Engineer: The starting design is a nanobody against ATP synthase subunit delta from Actinomycetota, possibly just one domain of it.

Target: MPHNRLLVKEEIATYAETLFSAASAEGQERVLAVRDQLEQVVFLYRGNADLRDAFDEIAYTAEQRRTIAQGVFEGFDPLLASVLSVMAERQDFSELSQINNAFAALIDERLGLAVVDVTTVVELDDELRTLISEKVAADLGKSVVLREHVDPSILGGIIMSTQGKRIDASIVSKLEQARTVLSESNDGGEC

Nanobody: DVQLVESGGGSVQAGGSLRLSCAASGKGVIIIAMGWFRQAPGKEREGVAAGLLISGKTYYADSVKGRFTVSLDNAENTVYLQMNSLKPEDTALYYCAARVQAGGSSLLSEEYDYWGQGTQVTVSS

The predicted pose of the binder on its target:
């Protein structure tokens, strides 16, 4: 069937809205969990050629792709796994990154939240968590939800991003001064 | 076709630690889950720990919770089992297994399609 930009755009919006509406009916925490998992799926799909081949190959039937997706996404949120299975049946995985972006936009629009991913070498304490939340919320002018990640392999400091854009973390640029009040603030990096 | 290669078995004193690893090889096959099973002499094979490669979700037998940790490397189709606070009761032949179909319980051996040859773990008192 012909695919034009308008039809593809509406298809992407439909996937994102379906997932958002279903998750939000169960509460904000489920929306955020689905957001985290959808981002994980985007990352894994980009890095896994066998997965891309399985969902893009014309040799598999729609039913075979659905069965593969059910197994592959076992353990993910059932709402997300169901949407991904439909995407596999329809061979819509080329839209995955755009669906992820649309879902993130719905969080911003409907919940008024900036979801900020924070990666540190060691787990944040409550004092630093509060400081980061307050400073970033002031910079962005909206409510902030932190999604904390610990990655011992980074060279130190704090890495922050929102919607894929890196936030300048000058308030915590020195390892031993993480509790120091920010003397200045910069926007996140561009993409 | 999938081939599984285990390593890391050996002998250790009670209270000690061992780390098992298992790499799966085989092209054109999507591995959904990998897990560890064990069989002591005169006993049935039992599930120890397993994980889903894509989601990273993990499952443990009650007898090993808090002592064993399974971890997964999706990119290398590799599963690890960190075994801490080992007891003589943990002595067994440990098998790596891989599942390539959607399944039920991750700790049921019937759900797994491919099996390694096993690596011996011996815990002395």
């Amino acid at each position: 069937m012909p695919h034009n930009r308008l039809l593809v755009k509406e298809e992407i919006a439909t996937y994102a809205e379906t997932l958002f509406s279903a998750a939000s009916a169960e509460g904000q925490e489920r929306v955020l969990a689905v957001r985290d998992q959808l981002e994980q799926v985007v990352f894994l799909y980009r890095g896994n050629a066998d997965l891309r081949d399985a969902f893009d190959e014309i040799a598999y039937t729609a039913e075979q792709r659905r069965t593969i997706a059910q197994g592959v996404f076992e353990g993910f949120d059932p709402l997300l796994a169901s949407v991904l299975s439909v995407m596999a049946e329809r061979q819509d995985f080329s839209e995955l990154s755009q669906i992820n972006n649309a879902f993130a936009a719905l969080i911003d629009e409907r919940l008024g939240l900036a979801v900020v991913d924070v990666t540190t070498v060691v787990e944040l304490d409550d004092e630093l968590r509060t400081l980061i939340s307050e400073k970033v919320a002031a910079d962005l002018g909206k409510s902030v939800v932190l999604r904390e990640h610990v990655d011992p392999s980074i060279l130190g400091g704090i890495i922050m991003s929102t919607q894929g854009k890196r936030i300048d973390a000058s308030i915590v640029s020195k390892l031993e001064q993480a509790r120091t009040v920010l003397s200045e603030s910069n926007d996140g990096g561009e993409c | 076709d999938v081939q599984l290669v285990e390593s890391g078995g050996g002998s250790v004193q009670a209270g000690g630690s061992l780390r098992l690893s298992c790499a799966a090889s085989g092209k054109g096959v999507i591995i959904i889950a990998m897990g560890w099973f064990r069989q002591a002499p005169g006993k049935e094979r039992e599930g120890v720990a397993a994980g889903l490669l894509i989601s990273g979700k993990t499952y443990y037998a009650d007898s090993v919770k808090g002592r064993f940790t399974v971890s997964l490397d999706n990119a290398e189709n590799t599963v690890y089992l960190q075994m801490n606070s080992l007891k003589p009761e943990d002595t067994a032949l440990y098998y790596c297994a891989a599942r390539v179909q959607a399944g039920g319980s991750s700790l049921l051996s019937e759900e797994y399609d491919y099996w390694g040859q096993g690596t011996q773990v011996t815990v002395s008192s």

Numbering is sequential along each chain, with no antibody scheme. How does it sit?

Analyst: Structures and outcomes here are computed, with each change judged from a predicted interface rather than measured. In CDR1, Ile30 rests on the target's Asp50, Leu51 and Ala54, and Ile32 on its Gly71. CDR2 lies along the target's Val72 to Phe76 and reaches Gln40. In CDR3, Arg99 forms a salt bridge with the target's Glu74.

Engineer: How would binding shift with the replacement of isoleucine 32 to glutamate, where it touches the target's Gly71?

Analyst: It would likely weaken, and no reliable pose emerges. A carboxylate probably sits poorly against that helix, near the target's acidic Glu74.

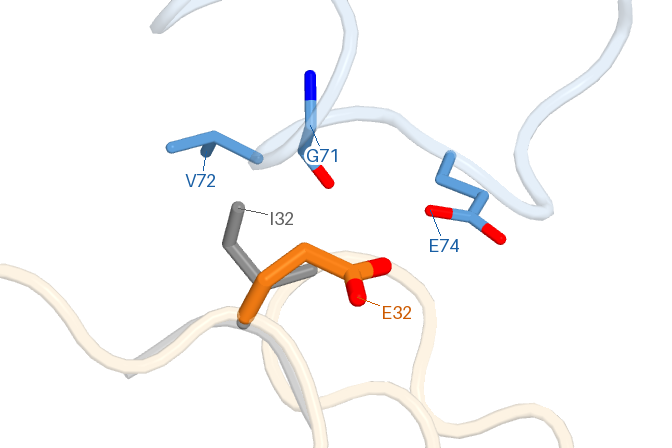
Isoleucine 32 to glutamate, overlaid on the earlier pose by target Gly71, Val72 and Glu74, with the old side chain gray, the new orange and the target blue. In every panel, a dashed line is a polar contact in that particular model; the text counts only contacts that most of the models share.

Engineer: CDR2's Ser55 lies against the target's Gly75 and Phe76. What would you expect from serine 55 to leucine?

Analyst: Probably weaker binding, with no dependable placement. The space beside that loop may be too tight for leucine.

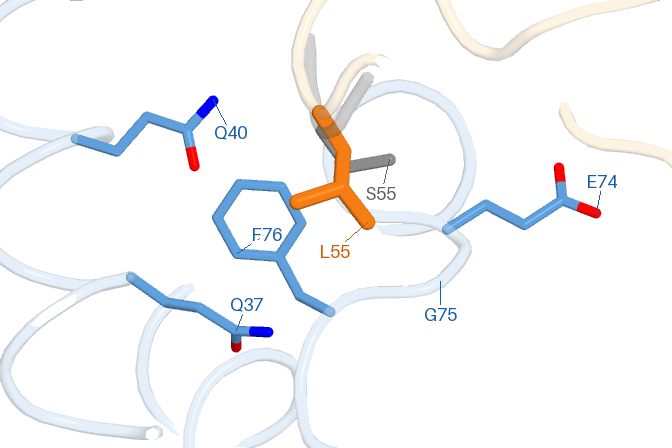
Serine 55 to leucine, with target Gln40, Glu74, Gly75 and Phe76.

Engineer: CDR1's Val29 grazes the target's Asp50. Which way does valine 29 to isoleucine move affinity?

Analyst: Neither way, most likely. Isoleucine also just grazes Asp50, so the added carbon seems to find nothing to grip. The starting design remains the current lead.

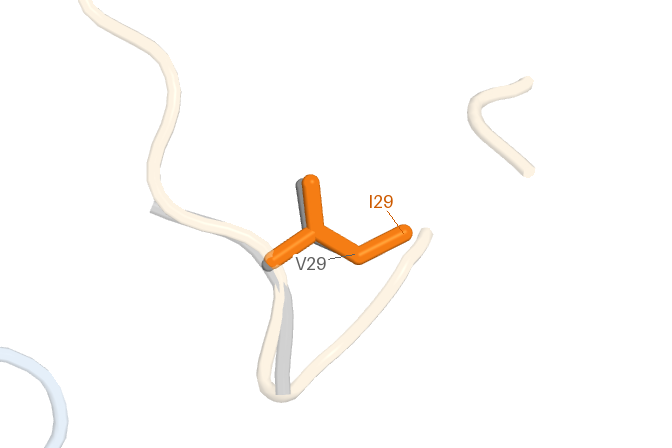
Valine 29 to isoleucine, with no target residue close enough to draw.

Engineer: CDR1's Gly28 skims the target's Asp50, and Arg99 pairs with its Glu74. How would binding respond to glycine 28 to arginine plus arginine 99 to phenylalanine?

Analyst: It would likely weaken, and the pose becomes uncertain. Phenylalanine cannot form the salt bridge, but losing glycine's flexibility could matter too.

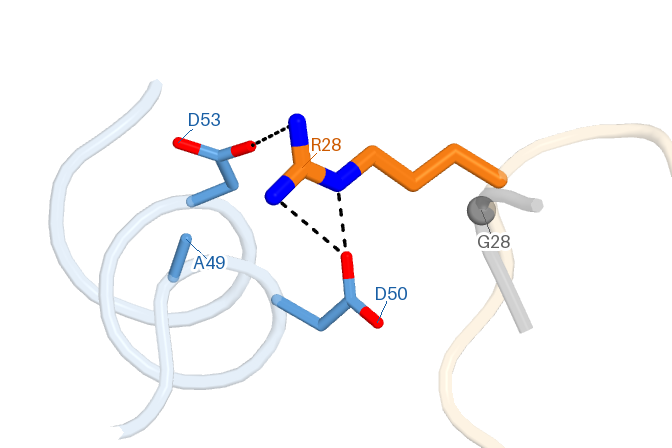
Glycine 28 to arginine, with target Ala49, Asp50 and Asp53.

Engineer: What should serine 55 to histidine with alanine 102 to leucine do? Ser55 meets the target's Gly75 and Phe76, while CDR3's Ala102 brushes its Gln70, Gly71 and Glu74.

Analyst: Probably weaken binding. No convincing pose appears, and either larger side chain might crowd the interface.

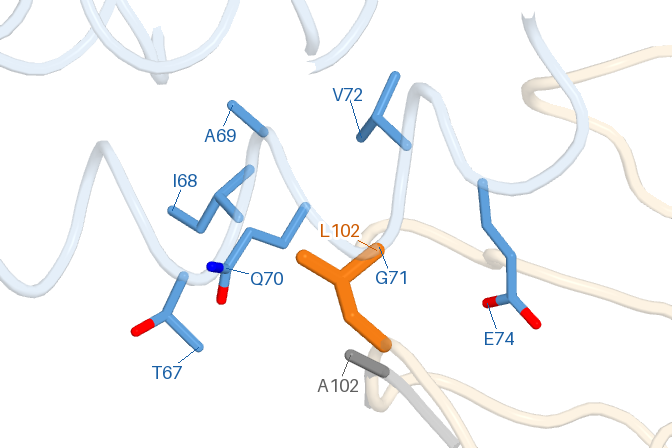
Alanine 102 to leucine, overlaid on the earlier pose by target Gln70, Gly71 and Glu74.

Engineer: CDR2's Ile54 touches the target's Val72, Phe73 and Phe76, with a backbone hydrogen bond to Gln40. Ala102 is still only lightly engaged. Predict the direction for isoleucine 54 to phenylalanine with alanine 102 to valine.

Analyst: Sharply upward; affinity likely rises, and this becomes the current lead. Phe54 keeps the hydrogen bond and sits against the target's Leu44, Leu51 and Val72, while Val102 meets its Gln70. The ring plausibly fills a hydrophobic patch between helices, though this step cannot divide the credit.

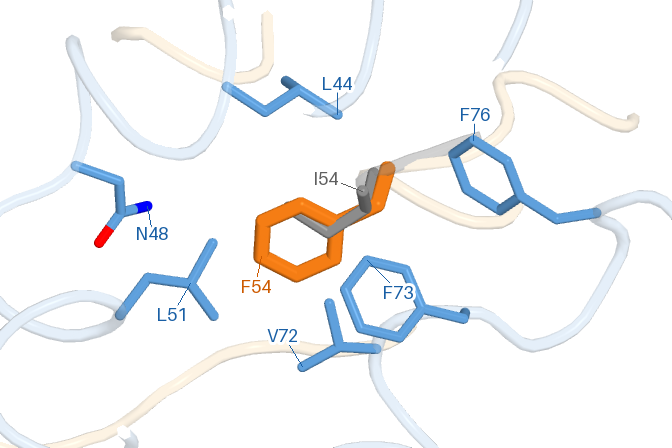
Isoleucine 54 to phenylalanine, with target Leu44, Leu51 and Val72.

Engineer: Phe54 occupies that patch, and CDR2's Leu52 leans on the target's Glu74. How would binding shift with leucine 52 to isoleucine and phenylalanine 54 to isoleucine?

Analyst: It would probably weaken. Ile52 touches the target's Val72 and Glu74, but Ile54 reaches only Val72 and Phe73, giving up both leucines and the Gln40 bond. Arg99's salt bridge also goes. These losses seem to outweigh new contacts, including one from the binder's Tyr59 to Glu74, and either replacement could be responsible.

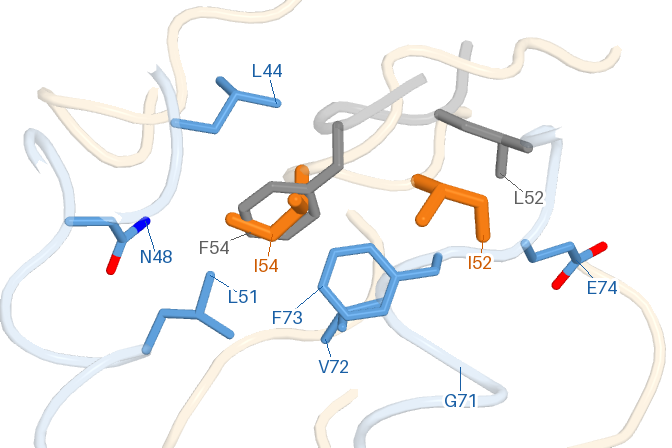
Leucine 52 to isoleucine and phenylalanine 54 to isoleucine, with target Leu44, Leu51, Val72 and Glu74.

Engineer: In the current lead, Ile32 contacts the target's Gly71 and Val72. What do you expect of isoleucine 32 to valine?

Analyst: Probably stronger binding, so it carries forward. Valine keeps both contacts, and the binder's Val102 moves from the target's Gln70 to Glu74. A smaller nonpolar side chain may let the loops settle more comfortably.

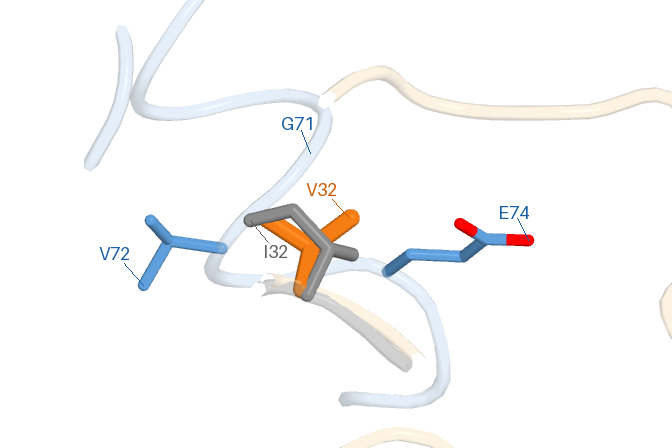
Isoleucine 32 to valine, with target Gly71, Val72 and Glu74.

Engineer: Ser55 now hydrogen-bonds to the target's Glu74 backbone, besides touching Gly75 and Phe76. Where does serine 55 to glutamate send affinity?

Analyst: Steeply downward, by prediction, with no trustworthy pose. Glutamate probably brings too much bulk, along with negative charge near Glu74.

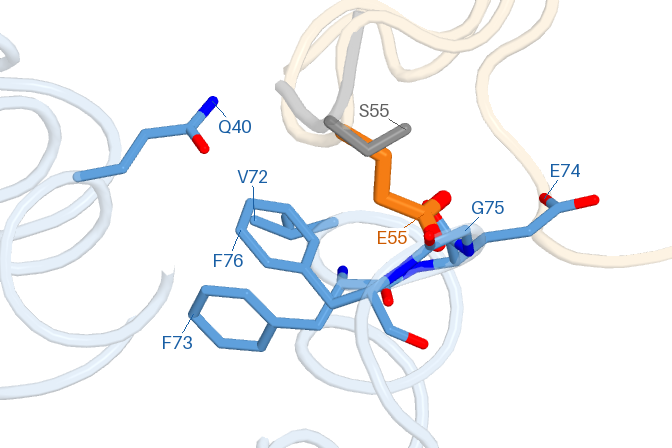
Serine 55 to glutamate, overlaid on the earlier pose by target Glu74, Gly75 and Phe76.

Engineer: Ser55 and Arg99 both engage the target's Glu74. How would binding change with serine 55 to aspartate and arginine 99 to valine?

Analyst: It would likely weaken greatly, and the binder finds no clear position. Adding an acid while removing the salt bridge probably suits Glu74 badly, though the two effects cannot be separated.

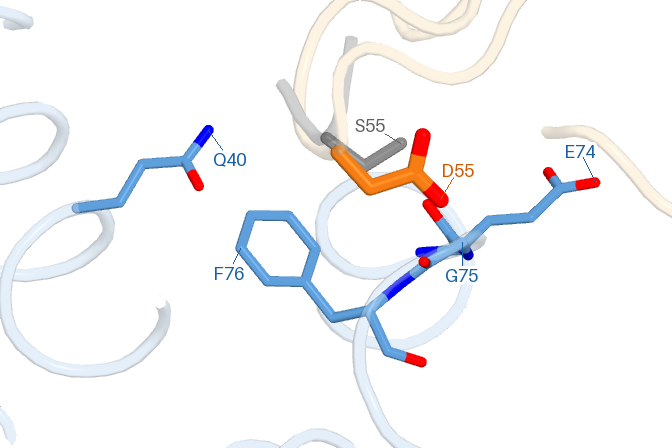
Serine 55 to aspartate, overlaid on the earlier pose by target Gln40, Glu74, Gly75 and Phe76.

Engineer: Val32 sits on the target's Gly71 and Val72, and Phe54 on its Leu44, Leu51 and Val72. What would valine 32 to isoleucine with phenylalanine 54 to alanine do?

Analyst: Probably weaken binding severely. The pose shifts, Ala54 makes no lasting contact, and Ile32 merely brushes the target's Ile68. Ser55 loses its hydrogen bond too. An earlier lead held its place with Ile32, so the missing ring is the likelier cause.

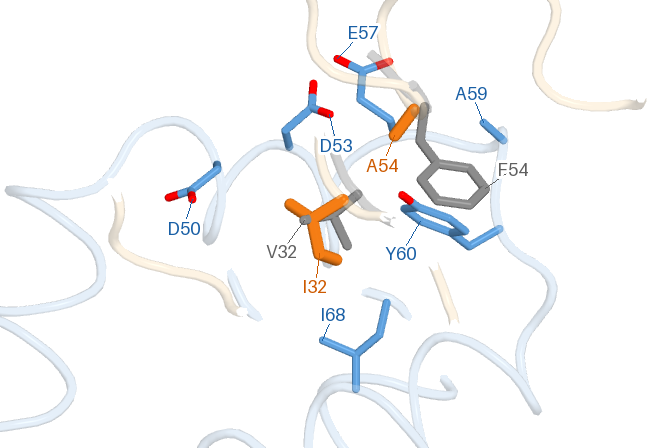
Valine 32 to isoleucine and phenylalanine 54 to alanine, with the old binder overlaid on the new pose by target Asp50, Tyr60 and Ile68.

Engineer: Ile30 now touches the target's Asp50, while CDR3's Ser105 has no consistent partner. Predict the direction for isoleucine 30 to proline with serine 105 to aspartate.

Analyst: Upward; affinity likely rises, and both enter the current lead. Pro30 contacts the target's Asp50, Ala54 and Ile68. The binder's Val29 gains Tyr60 and Ile68, and its Lys57 bonds to the Gly75 backbone. Proline may hold CDR1 in a useful shape. Asp105 makes no stable contact, but its contribution cannot be excluded.

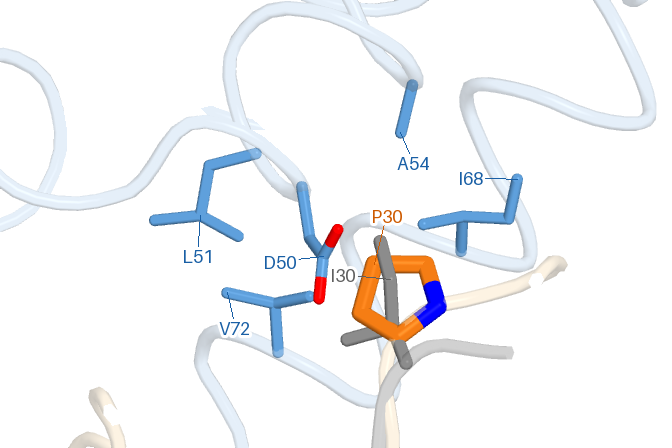
Isoleucine 30 to proline, with target Asp50, Ala54 and Ile68.

Engineer: With Val29 on the target's Tyr60 and Ile68, and Ser55 bonded to its Glu74 backbone, how would binding shift with valine 29 to threonine and serine 55 to alanine?

Analyst: It would probably not shift, so the current lead stays. Thr29 keeps only Ile68, and Ala55 keeps Gly75 and Phe76 without the hydrogen bond. New contacts, from Phe54 to the target's Asn48 and from the binder's Asn77 to Asp50, may compensate. Small size seems to matter more at 55 than the hydroxyl.

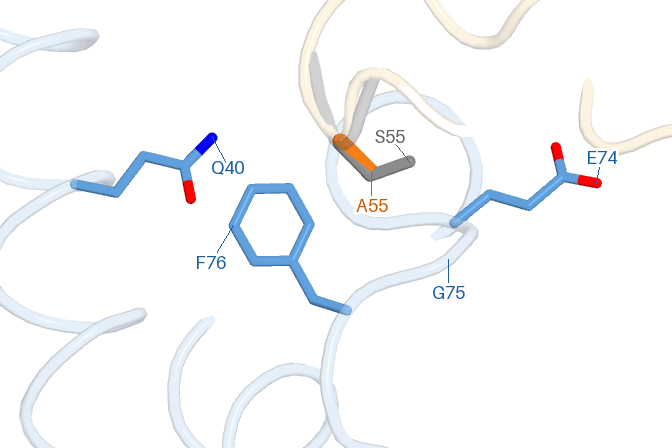
Serine 55 to alanine, with target Glu74, Gly75 and Phe76.

Engineer: CDR3's Gly103 hydrogen-bonds through its backbone to the target's Glu74. What do you expect glycine 103 to serine to do to binding?

Analyst: Probably nothing, and it is not kept. Serine only grazes Glu74, suggesting that bond is dispensable.

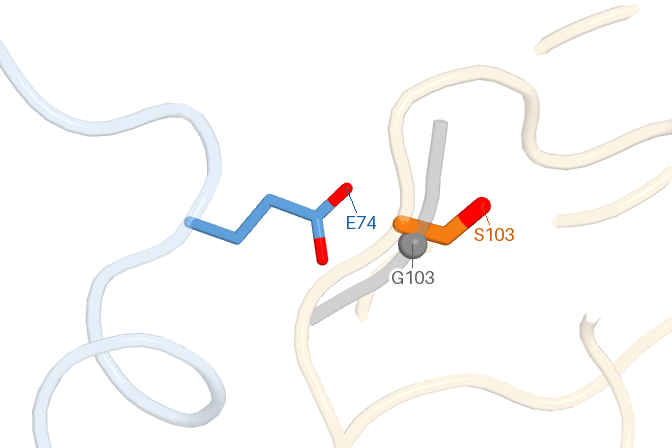
Glycine 103 to serine, with target Glu74.

Engineer: Leu52 still leans on the target's Glu74. Which way does leucine 52 to tyrosine take affinity?

Analyst: Far downward, most likely. Tyrosine still touches Glu74, but Arg99 loses its salt bridge and Lys57 its hold on the target's Gly75, despite some gains elsewhere. The ring may disturb a closely fitted group of residues.

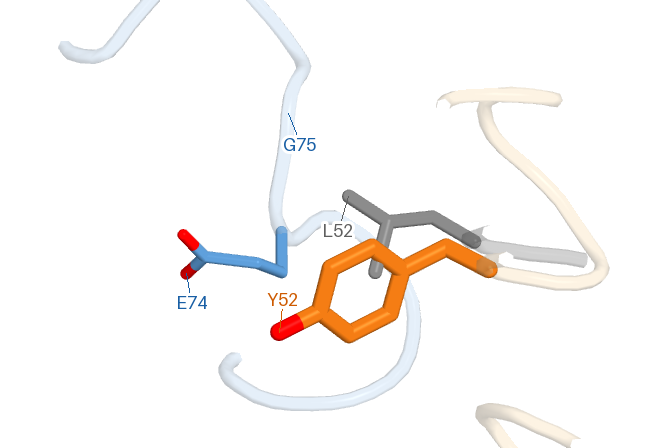
Leucine 52 to tyrosine, with target Glu74 and Gly75.

Engineer: Which design comes out best?

Analyst: The one carrying Pro30, Val32, Phe54, Val102 and Asp105. It is predicted to bind far better than the start, with a confidently modelled interface.

Final sequence: DVQLVESGGGSVQAGGSLRLSCAASGKGVPIVAMGWFRQAPGKEREGVAAGLLFSGKTYYADSVKGRFTVSLDNAENTVYLQMNSLKPEDTALYYCAARVQVGGDSLLSEEYDYWGQGTQVTVSS

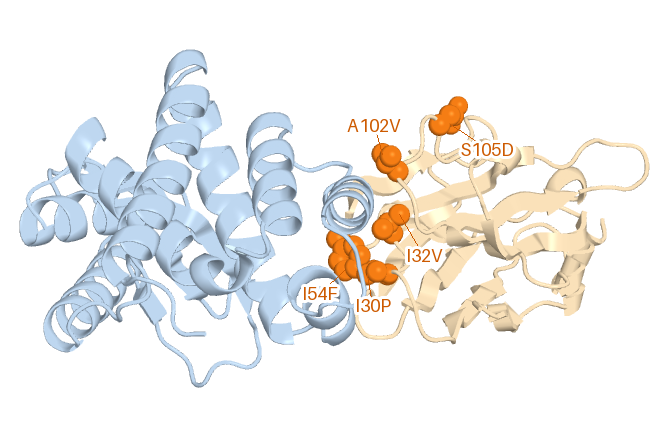
The final complex, with the target pale blue, the binder pale orange and the changed side chains as orange spheres.

Engineer: What does this target want from a binder?

Analyst: The predictions favor phenylalanine at binder position 54 against the target's Leu44, Leu51 and Val72, and a compact nonpolar residue at 32 over its Gly71. Proline at 30, beside the target's Ala54 and Ile68, and valine at 102 also appear suitable, though neither was tried alone. Around the target's Glu74, they favor leucine at 52, arginine at 99 and a small, uncharged residue at 55. They argue against acids at 32 or 55, bulk at 55, tyrosine at 52 and shrinking 54, while positions 29 and 103 seem to tolerate modest changes.